User: The target is a GyrI-like small molecule binding domain-containing protein from Alphaproteobacteria.

Target sequence: MQDTPEETLHDKETLHDKVARVVGTTRYPFPGQTDWHADYVTHINAGTPKRGIPAPWGMHYSDICVVDGTDRVREVGEVELEPGPDCVAHWSIASEAADDDTDSGERHFFVYVPAGMEAATKTLLDEAGISYAGVRGFREVDGAIEVVPFVTTGETKDHQVTRAA

Starting minibinder: MTIEIKIDVDDDPEVKALLSRGVNYLLEQYLEMPPGIELTKPINVPKGTFTLRFKGDEAVISRSKKNPDGSLEPEKELEKYNIR

Predicted starting complex, target first:
Amino acid sequence: MQDTPEETLHDKETLHDKVARVVGTTRYPFPGQTDWHADYVTHINAGTPKRGIPAPWGMHYSDICVVDGTDRVREVGEVELEPGPDCVAHWSIASEAADDDTDSGERHFFVYVPAGMEAATKTLLDEAGISYAGVRGFREVDGAIEVVPFVTTGETKDHQVTRAA
Amino acid sequence: MTIEIKIDVDDDPEVKALLSRGVNYLLEQYLEMPPGIELTKPINVPKGTFTLRFKGDEAVISRSKKNPDGSLEPEKELEKYNIR
């Protein structure tokens, strides 16, 4: 008689990558989606890393990294299952890499956390002086990942209309 | 696999080409995802919003037309494709 299988850390990594893939494909541009940023390419670093950002420790692979036609980073997204003080270092790297061409000068940096963790995440970002364009929640509803608005600073520049499903 | 869009979209070949790029981009991503994922991606154009939806073995293109007063009509399914 075999023991019942136990959940592993891979279950958390699988959820993280699922959310990154869903958010990256549905909230960020495909090539030619808009006339004004037609050359933007979205890299999703779920599973195999594809596009990194230089950091003091080497390469940081944010979950979602949008580059333009000259390979300059324009937008960055991070999916955090467990937001906390340990995230501040890589959030700072992601934010500094992101473009700041909003009307208010906010970095095009978004953080996605489980629904209910948004306010604490905003507090961590604000207290660390990290610039961001949005903090969003997510939850799983009937097999789909739902992104829940919380705060958007400056212009709303994600590449889709947010709708309740 | 490639989805071929059959409908004419208000006789606007640029919108049809945009939808073709979007639906096939999502198809490529979707086929590499684990089972059980659903994707919903809106694509805004001046006359309304198209929604590309992937669930199970199906992809669906639907539309919410924008009325002259700026309101959106309820979403209407335009085409459905079997993708598995």

Reply: All structures and binding effects here are model predictions, not experimental findings.

User: Is binding up, down or flat after changing the binder's tyrosine 25 to tryptophan and methionine 33 to leucine?

Reply: Down, in the prediction. Trp25 keeps tyrosine's packing against target Thr25 and Phe30, and Leu33 still meets target Arg21. The binder shifts, gaining a salt bridge from its Glu32 to target Arg21 but losing packing against target Gln33 and Gln160. These mixed changes do not clearly explain the decline. The starting design remains the parent.

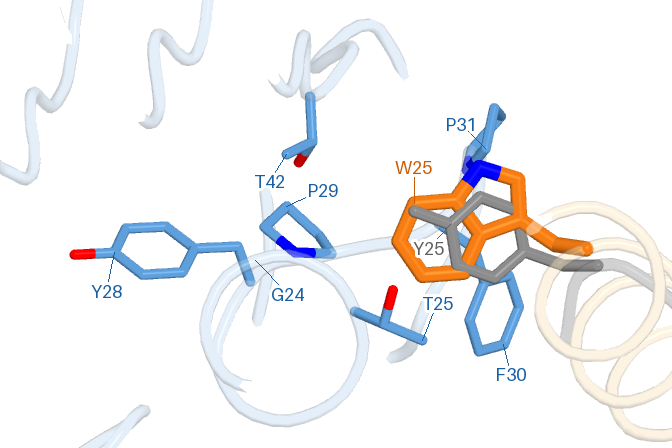
Tyrosine 25 to tryptophan near target Thr25 and Phe30, with the old side chain gray, the new one orange and target residues blue. Throughout, dashed lines are the polar contacts of just the one model drawn; the text counts only contacts that most of the models share.

User: Do glutamine 29 to asparagine and glutamate 38 to lysine make a better binder than the parent?

Reply: No, a far poorer one is predicted. In the parent, helix residue Gln29 rests against target Thr25, and loop residue Glu38 against target Ala144. One side chain shortens and the other reverses charge, but the variant has no reliable placement from which to read new contacts.

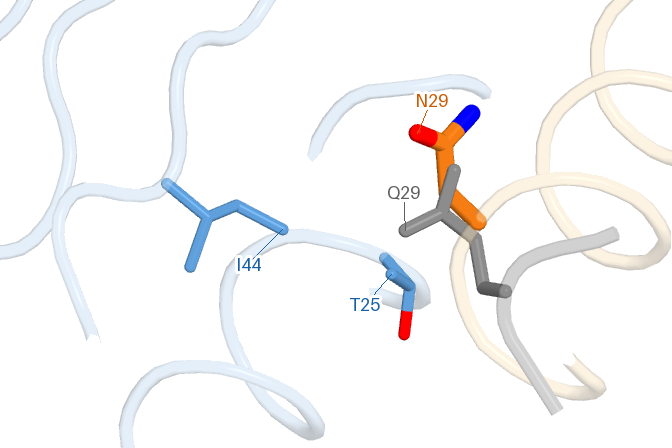
Glutamine 29 to asparagine near target Thr25 and Ile44.

User: Tell me whether methionine 33 to leucine with glutamate 38 to lysine leaves binding better or worse.

Reply: Much worse, by prediction. The original residues touch target Arg21 and Ala144, respectively, while the new contacts are uncertain. Lys38 is common to this step and the previous one, which casts suspicion on the charge reversal without isolating it.

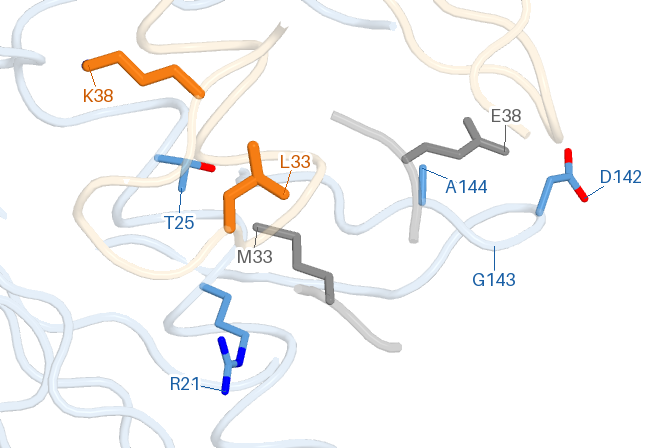
Glutamate 38 to lysine and methionine 33 to leucine, overlaid on the parent's pose near target Arg21 and Ala144.

User: Evaluate how leucine 26 to methionine and methionine 33 to leucine affect affinity.

Reply: Predicted affinity increases, making this the new parent. In the helix, Met26 packs against target Thr25, which Leu26 only grazes. In the loop, Leu33 reaches target Lys18 and Val22 as well as Arg21. The binder shifts: its Tyr25 gains a hydrogen bond to the target's Gly24 backbone, and its Gln29 gains one to target Arg21. Fuller nonpolar packing along the target helix may explain the gain, though neither substitution earns sole credit.

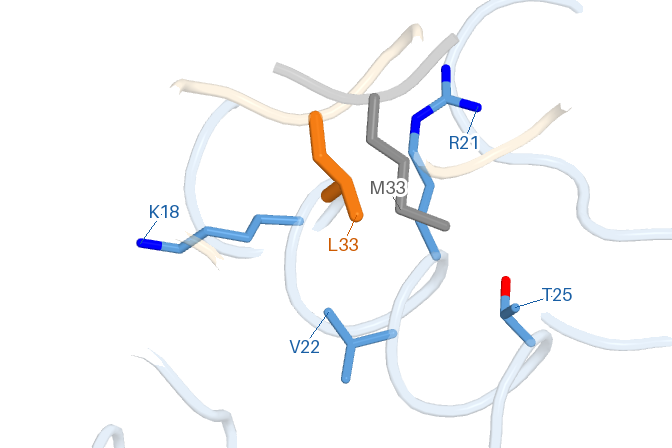
Methionine 33 to leucine near target Lys18, Arg21 and Val22.

User: Determine whether binding rises after arginine 21 to valine, tyrosine 25 to isoleucine, threonine 40 to arginine and isoleucine 43 to valine.

Reply: No, it is predicted to fall sharply, with no dependable pose. The parent's Arg21, Tyr25 and Ile43 all pack against target Phe30, while its Thr40 skims target Thr26. Smaller side chains may leave Phe30 poorly covered, and those of Val21 and Ile25 cannot reproduce their predecessors' hydrogen bonds to the target backbone.

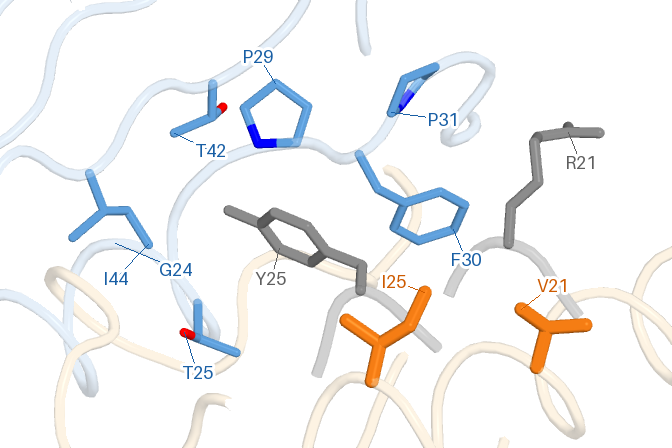
Tyrosine 25 to isoleucine and arginine 21 to valine, overlaid on the parent's pose near target Thr25 and Phe30.

User: Up, down or flat after arginine 21 to valine, glutamine 29 to aspartate, glutamate 38 to tyrosine and threonine 40 to tyrosine?

Reply: Far down, in the model, and the new contacts are unresolved. The parent's Arg21 hydrogen-bonds to the target's Pro31 backbone, and its Gln29 to target Arg21. Losing these bonds could hurt, and bulky tyrosines might disturb the backbone pairing of binder residue 38 with target Gly143.

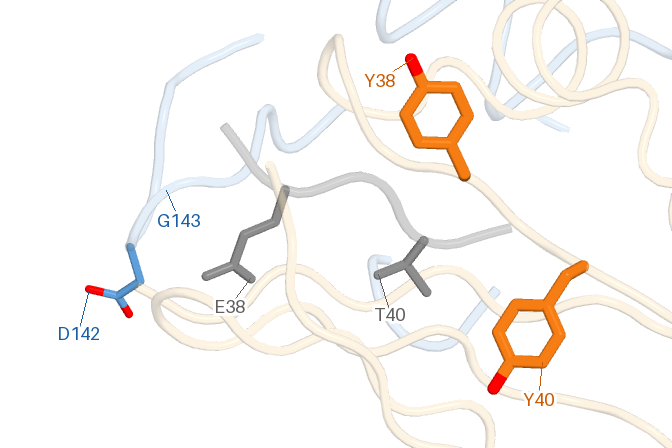
Glutamate 38 to tyrosine and threonine 40 to tyrosine, overlaid on the parent's pose near target Asp142 and Gly143.

User: Is the binder better with arginine 21 to leucine, methionine 26 to histidine, glutamine 29 to phenylalanine and threonine 40 to tyrosine?

Reply: No, it is expected to be much poorer, and its placement is uncertain. Leucine and phenylalanine cannot supply the side-chain hydrogen bonds of binder Arg21 and Gln29, and polar histidine may not match methionine's packing against target Thr25.

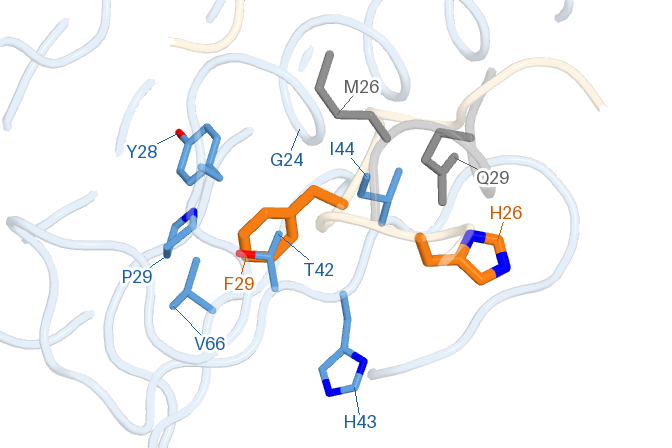
Glutamine 29 to phenylalanine and methionine 26 to histidine, overlaid on the parent's pose near target Gly24 and Ile44.

User: Is binding better or worse with leucine 18 to aspartate, glutamate 28 to isoleucine, leucine 39 to serine and lysine 41 to alanine?

Reply: Far worse, as computed, with no trustworthy pose. The parent's Glu28 is peripheral, but its Leu18 covers target Phe30, and its Leu39 covers target Val22 and Thr26. Binder Lys41 hydrogen-bonds to target Gln33 and the backbone of Thr25 and Tyr28. This step probably strips away both nonpolar packing and polar anchoring.

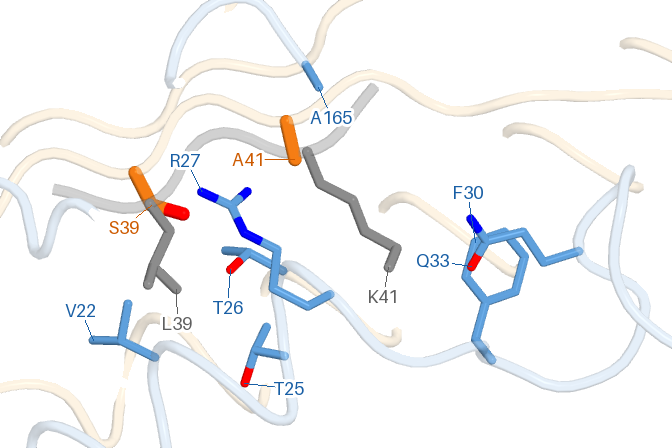
Lysine 41 to alanine and leucine 39 to serine, overlaid on the parent's pose near target Val22, Thr26 and Phe30.

User: Evaluate tyrosine 25 to tryptophan, glutamine 29 to asparagine, proline 42 to arginine and valine 60 to threonine.

Reply: Modelled affinity increases, and this becomes the parent. Trp25 retains target Thr25 and Phe30 and extends its larger ring to Thr42 and Ile44, while its hydrogen bond moves along the target backbone from Gly24 to Thr25. Asn29 keeps the bond to target Arg21. On the strand, Pro42 hardly meets the target, whereas Arg42 packs against and hydrogen-bonds to target Thr162. Position 60 makes no steady contact either way. Trp25 and Asn29 also appear in earlier losing steps, so context seems to matter.

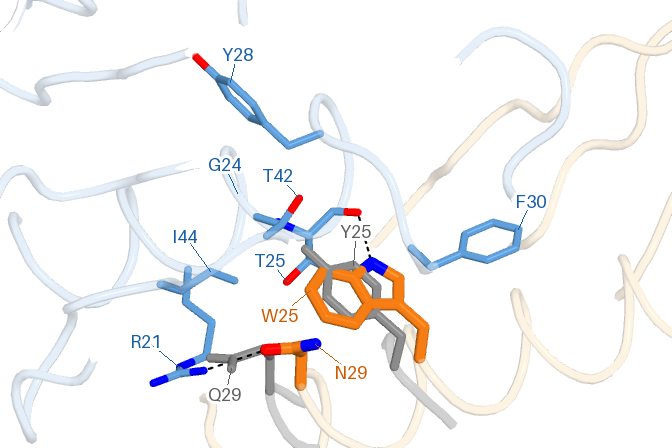
Tyrosine 25 to tryptophan and glutamine 29 to asparagine near target Arg21, Phe30, Thr42 and Ile44.

User: Does binding rise after leucine 18 to glutamine, asparagine 29 to glutamate, threonine 40 to histidine and glycine 70 to threonine?

Reply: No, predicted binding falls steeply, leaving the pose unresolved. Polar Gln18 may suit target Phe30 and Thr34 less well than leucine, and Glu29 may not reproduce asparagine's fit against target Arg21 and Thr25. Parent positions 40 and 70 make little or no contact.

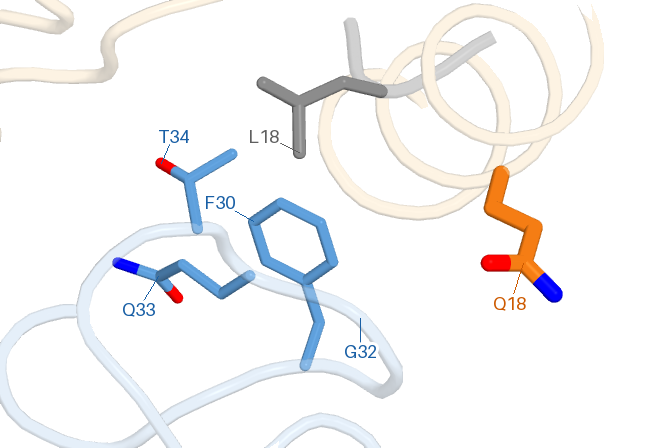
Leucine 18 to glutamine, overlaid on the parent's pose near target Phe30 and Thr34.

User: Up, down or flat after arginine 21 to alanine, glutamate 32 to aspartate, leucine 33 to isoleucine and leucine 39 to lysine?

Reply: Far down, by prediction, without a reliable pose. Ala21 lacks arginine's reach to the backbone of target Pro31 and Gly32, and Lys39 brings charge where leucine covers target Val22 and Thr26. Both are plausible costs, as is reshaping binder positions 32 and 33, which lie against target Arg21.

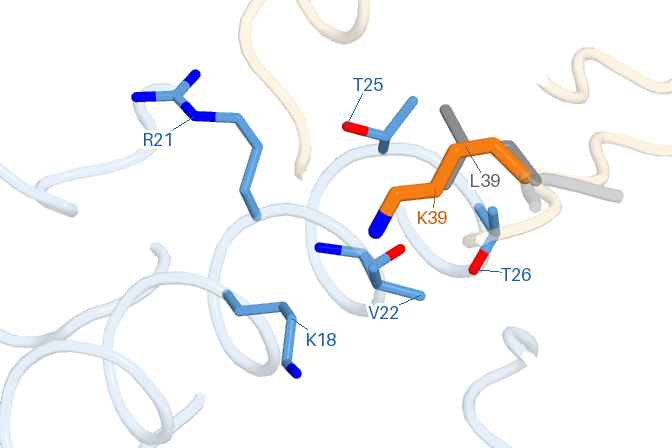
Leucine 39 to lysine, overlaid on the parent's pose near target Val22 and Thr26.

User: Do leucine 18 to histidine, methionine 26 to arginine, glutamate 38 to arginine and arginine 42 to lysine give a better binder?

Reply: No, the model rates it far poorer and cannot place it reliably. The parent's Leu18, Glu38 and Arg42 meet target Phe30, Gly143 and Thr162, respectively, and all three contacts are at risk. Added positive charge may also be unwelcome near the target helix carrying Lys18 and Arg21.

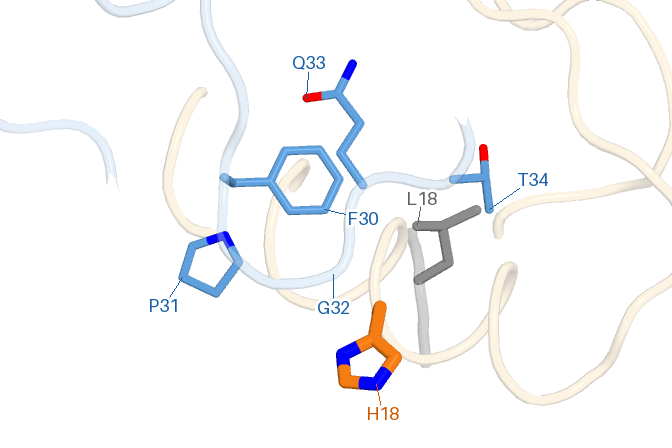
Leucine 18 to histidine, overlaid on the parent's pose near target Phe30 and Thr34.

User: Tell me whether asparagine 29 to threonine, glutamate 32 to aspartate, glycine 36 to alanine and leucine 72 to methionine leave binding better or worse.

Reply: Worse, in the prediction. Thr29 hydrogen-bonds to target Thr25 instead of target Arg21, which the shorter Asp32 scarcely reaches. Binder Leu33 also loses target Lys18 and Val22. A looser hold on this helix seems to outweigh Ala36's added packing against target Gly143. Position 72 has no steady contact.

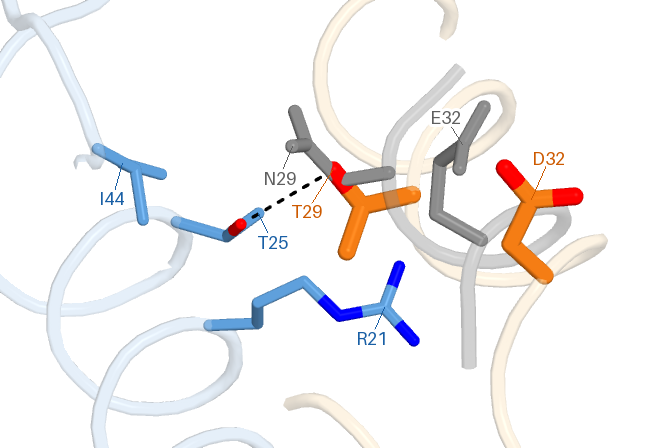
Asparagine 29 to threonine and glutamate 32 to aspartate near target Arg21 and Thr25.

User: Evaluate the effect of methionine 26 to phenylalanine and lysine 66 to glutamine.

Reply: Computed affinity decreases greatly. Phe26 packs against target Thr25 and Thr26, where the parent's methionine only brushes Thr25, and Gln66 newly grazes target Arg163. However, binder Lys41 loses its hydrogen bond to the target's Thr25 backbone, and binder Asn44 its bond to target Thr34. The rigid ring may be displacing the binder's strand, though its effect is not isolated.

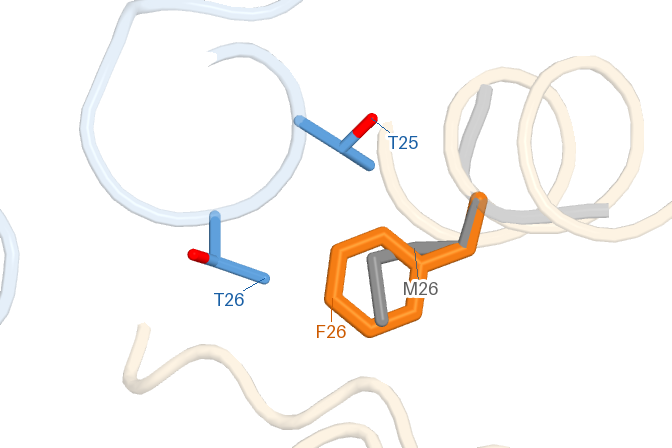
Methionine 26 to phenylalanine near target Thr25 and Thr26.

User: Determine whether binding rises after leucine 18 to tyrosine, glutamate 32 to aspartate, isoleucine 37 to leucine and glutamate 38 to alanine.

Reply: No, a large fall is predicted. Tyr18 gains a hydrogen bond to the target's Gln33 backbone, Asp32 forms a salt bridge with target Arg21, Leu37 adds target Val22, and Ala38 keeps the backbone bond to target Gly143. The cost may lie elsewhere: binder Trp25 loses target Ile44 and its bond to Thr25, and binder Asn29 loses its bond to target Arg21.

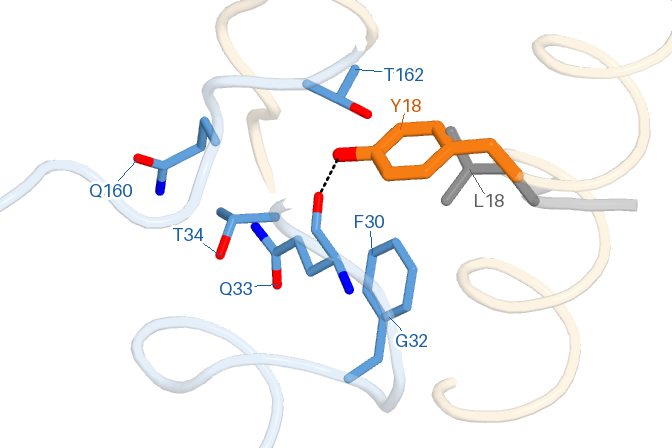
Leucine 18 to tyrosine near target Phe30, Gln33 and Thr34.

User: Which design is best overall, and what does this target want?

Reply: The parent from step nine has the best predicted binding. It carries tyrosine 25 to tryptophan, leucine 26 to methionine, glutamine 29 to asparagine, methionine 33 to leucine, proline 42 to arginine and valine 60 to threonine.

Final sequence: MTIEIKIDVDDDPEVKALLSRGVNWMLENYLELPPGIELTKRINVPKGTFTLRFKGDEATISRSKKNPDGSLEPEKELEKYNIR

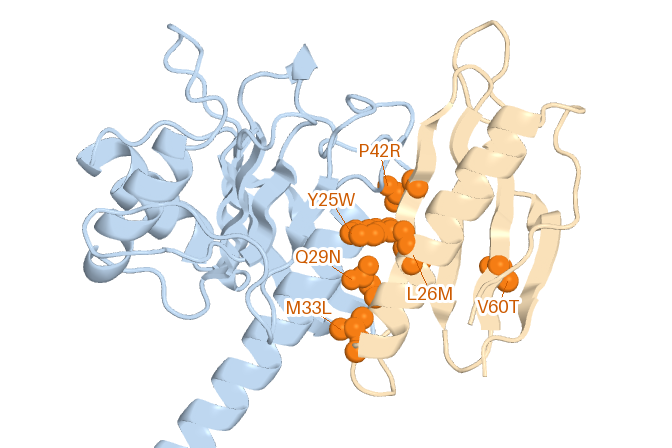
The final complex, with the target pale blue, the binder pale orange and substituted side chains as orange spheres.

The predictions favor surrounding target Phe30 with the binder's nonpolar Leu18 and Ile43, a large aromatic at 25, and long Arg21 and Lys41 side chains that also hydrogen-bond to the target backbone. Along the target helix, they favor leucines at binder positions 33 and 39, plus an amide at 29 and glutamate at 32 against target Arg21. At the edges, the binder's Glu38 backbone pairs with target Gly143, and its Arg42 reaches target Thr162.

Because substitutions come in groups, individual preferences remain inferences. The predictions argue against polar replacements for binder Leu18 and Leu39, shortening its Arg21 or Lys41, positive charge at 38, a ring at 26, and adding contacts at the expense of the central hydrogen bonds.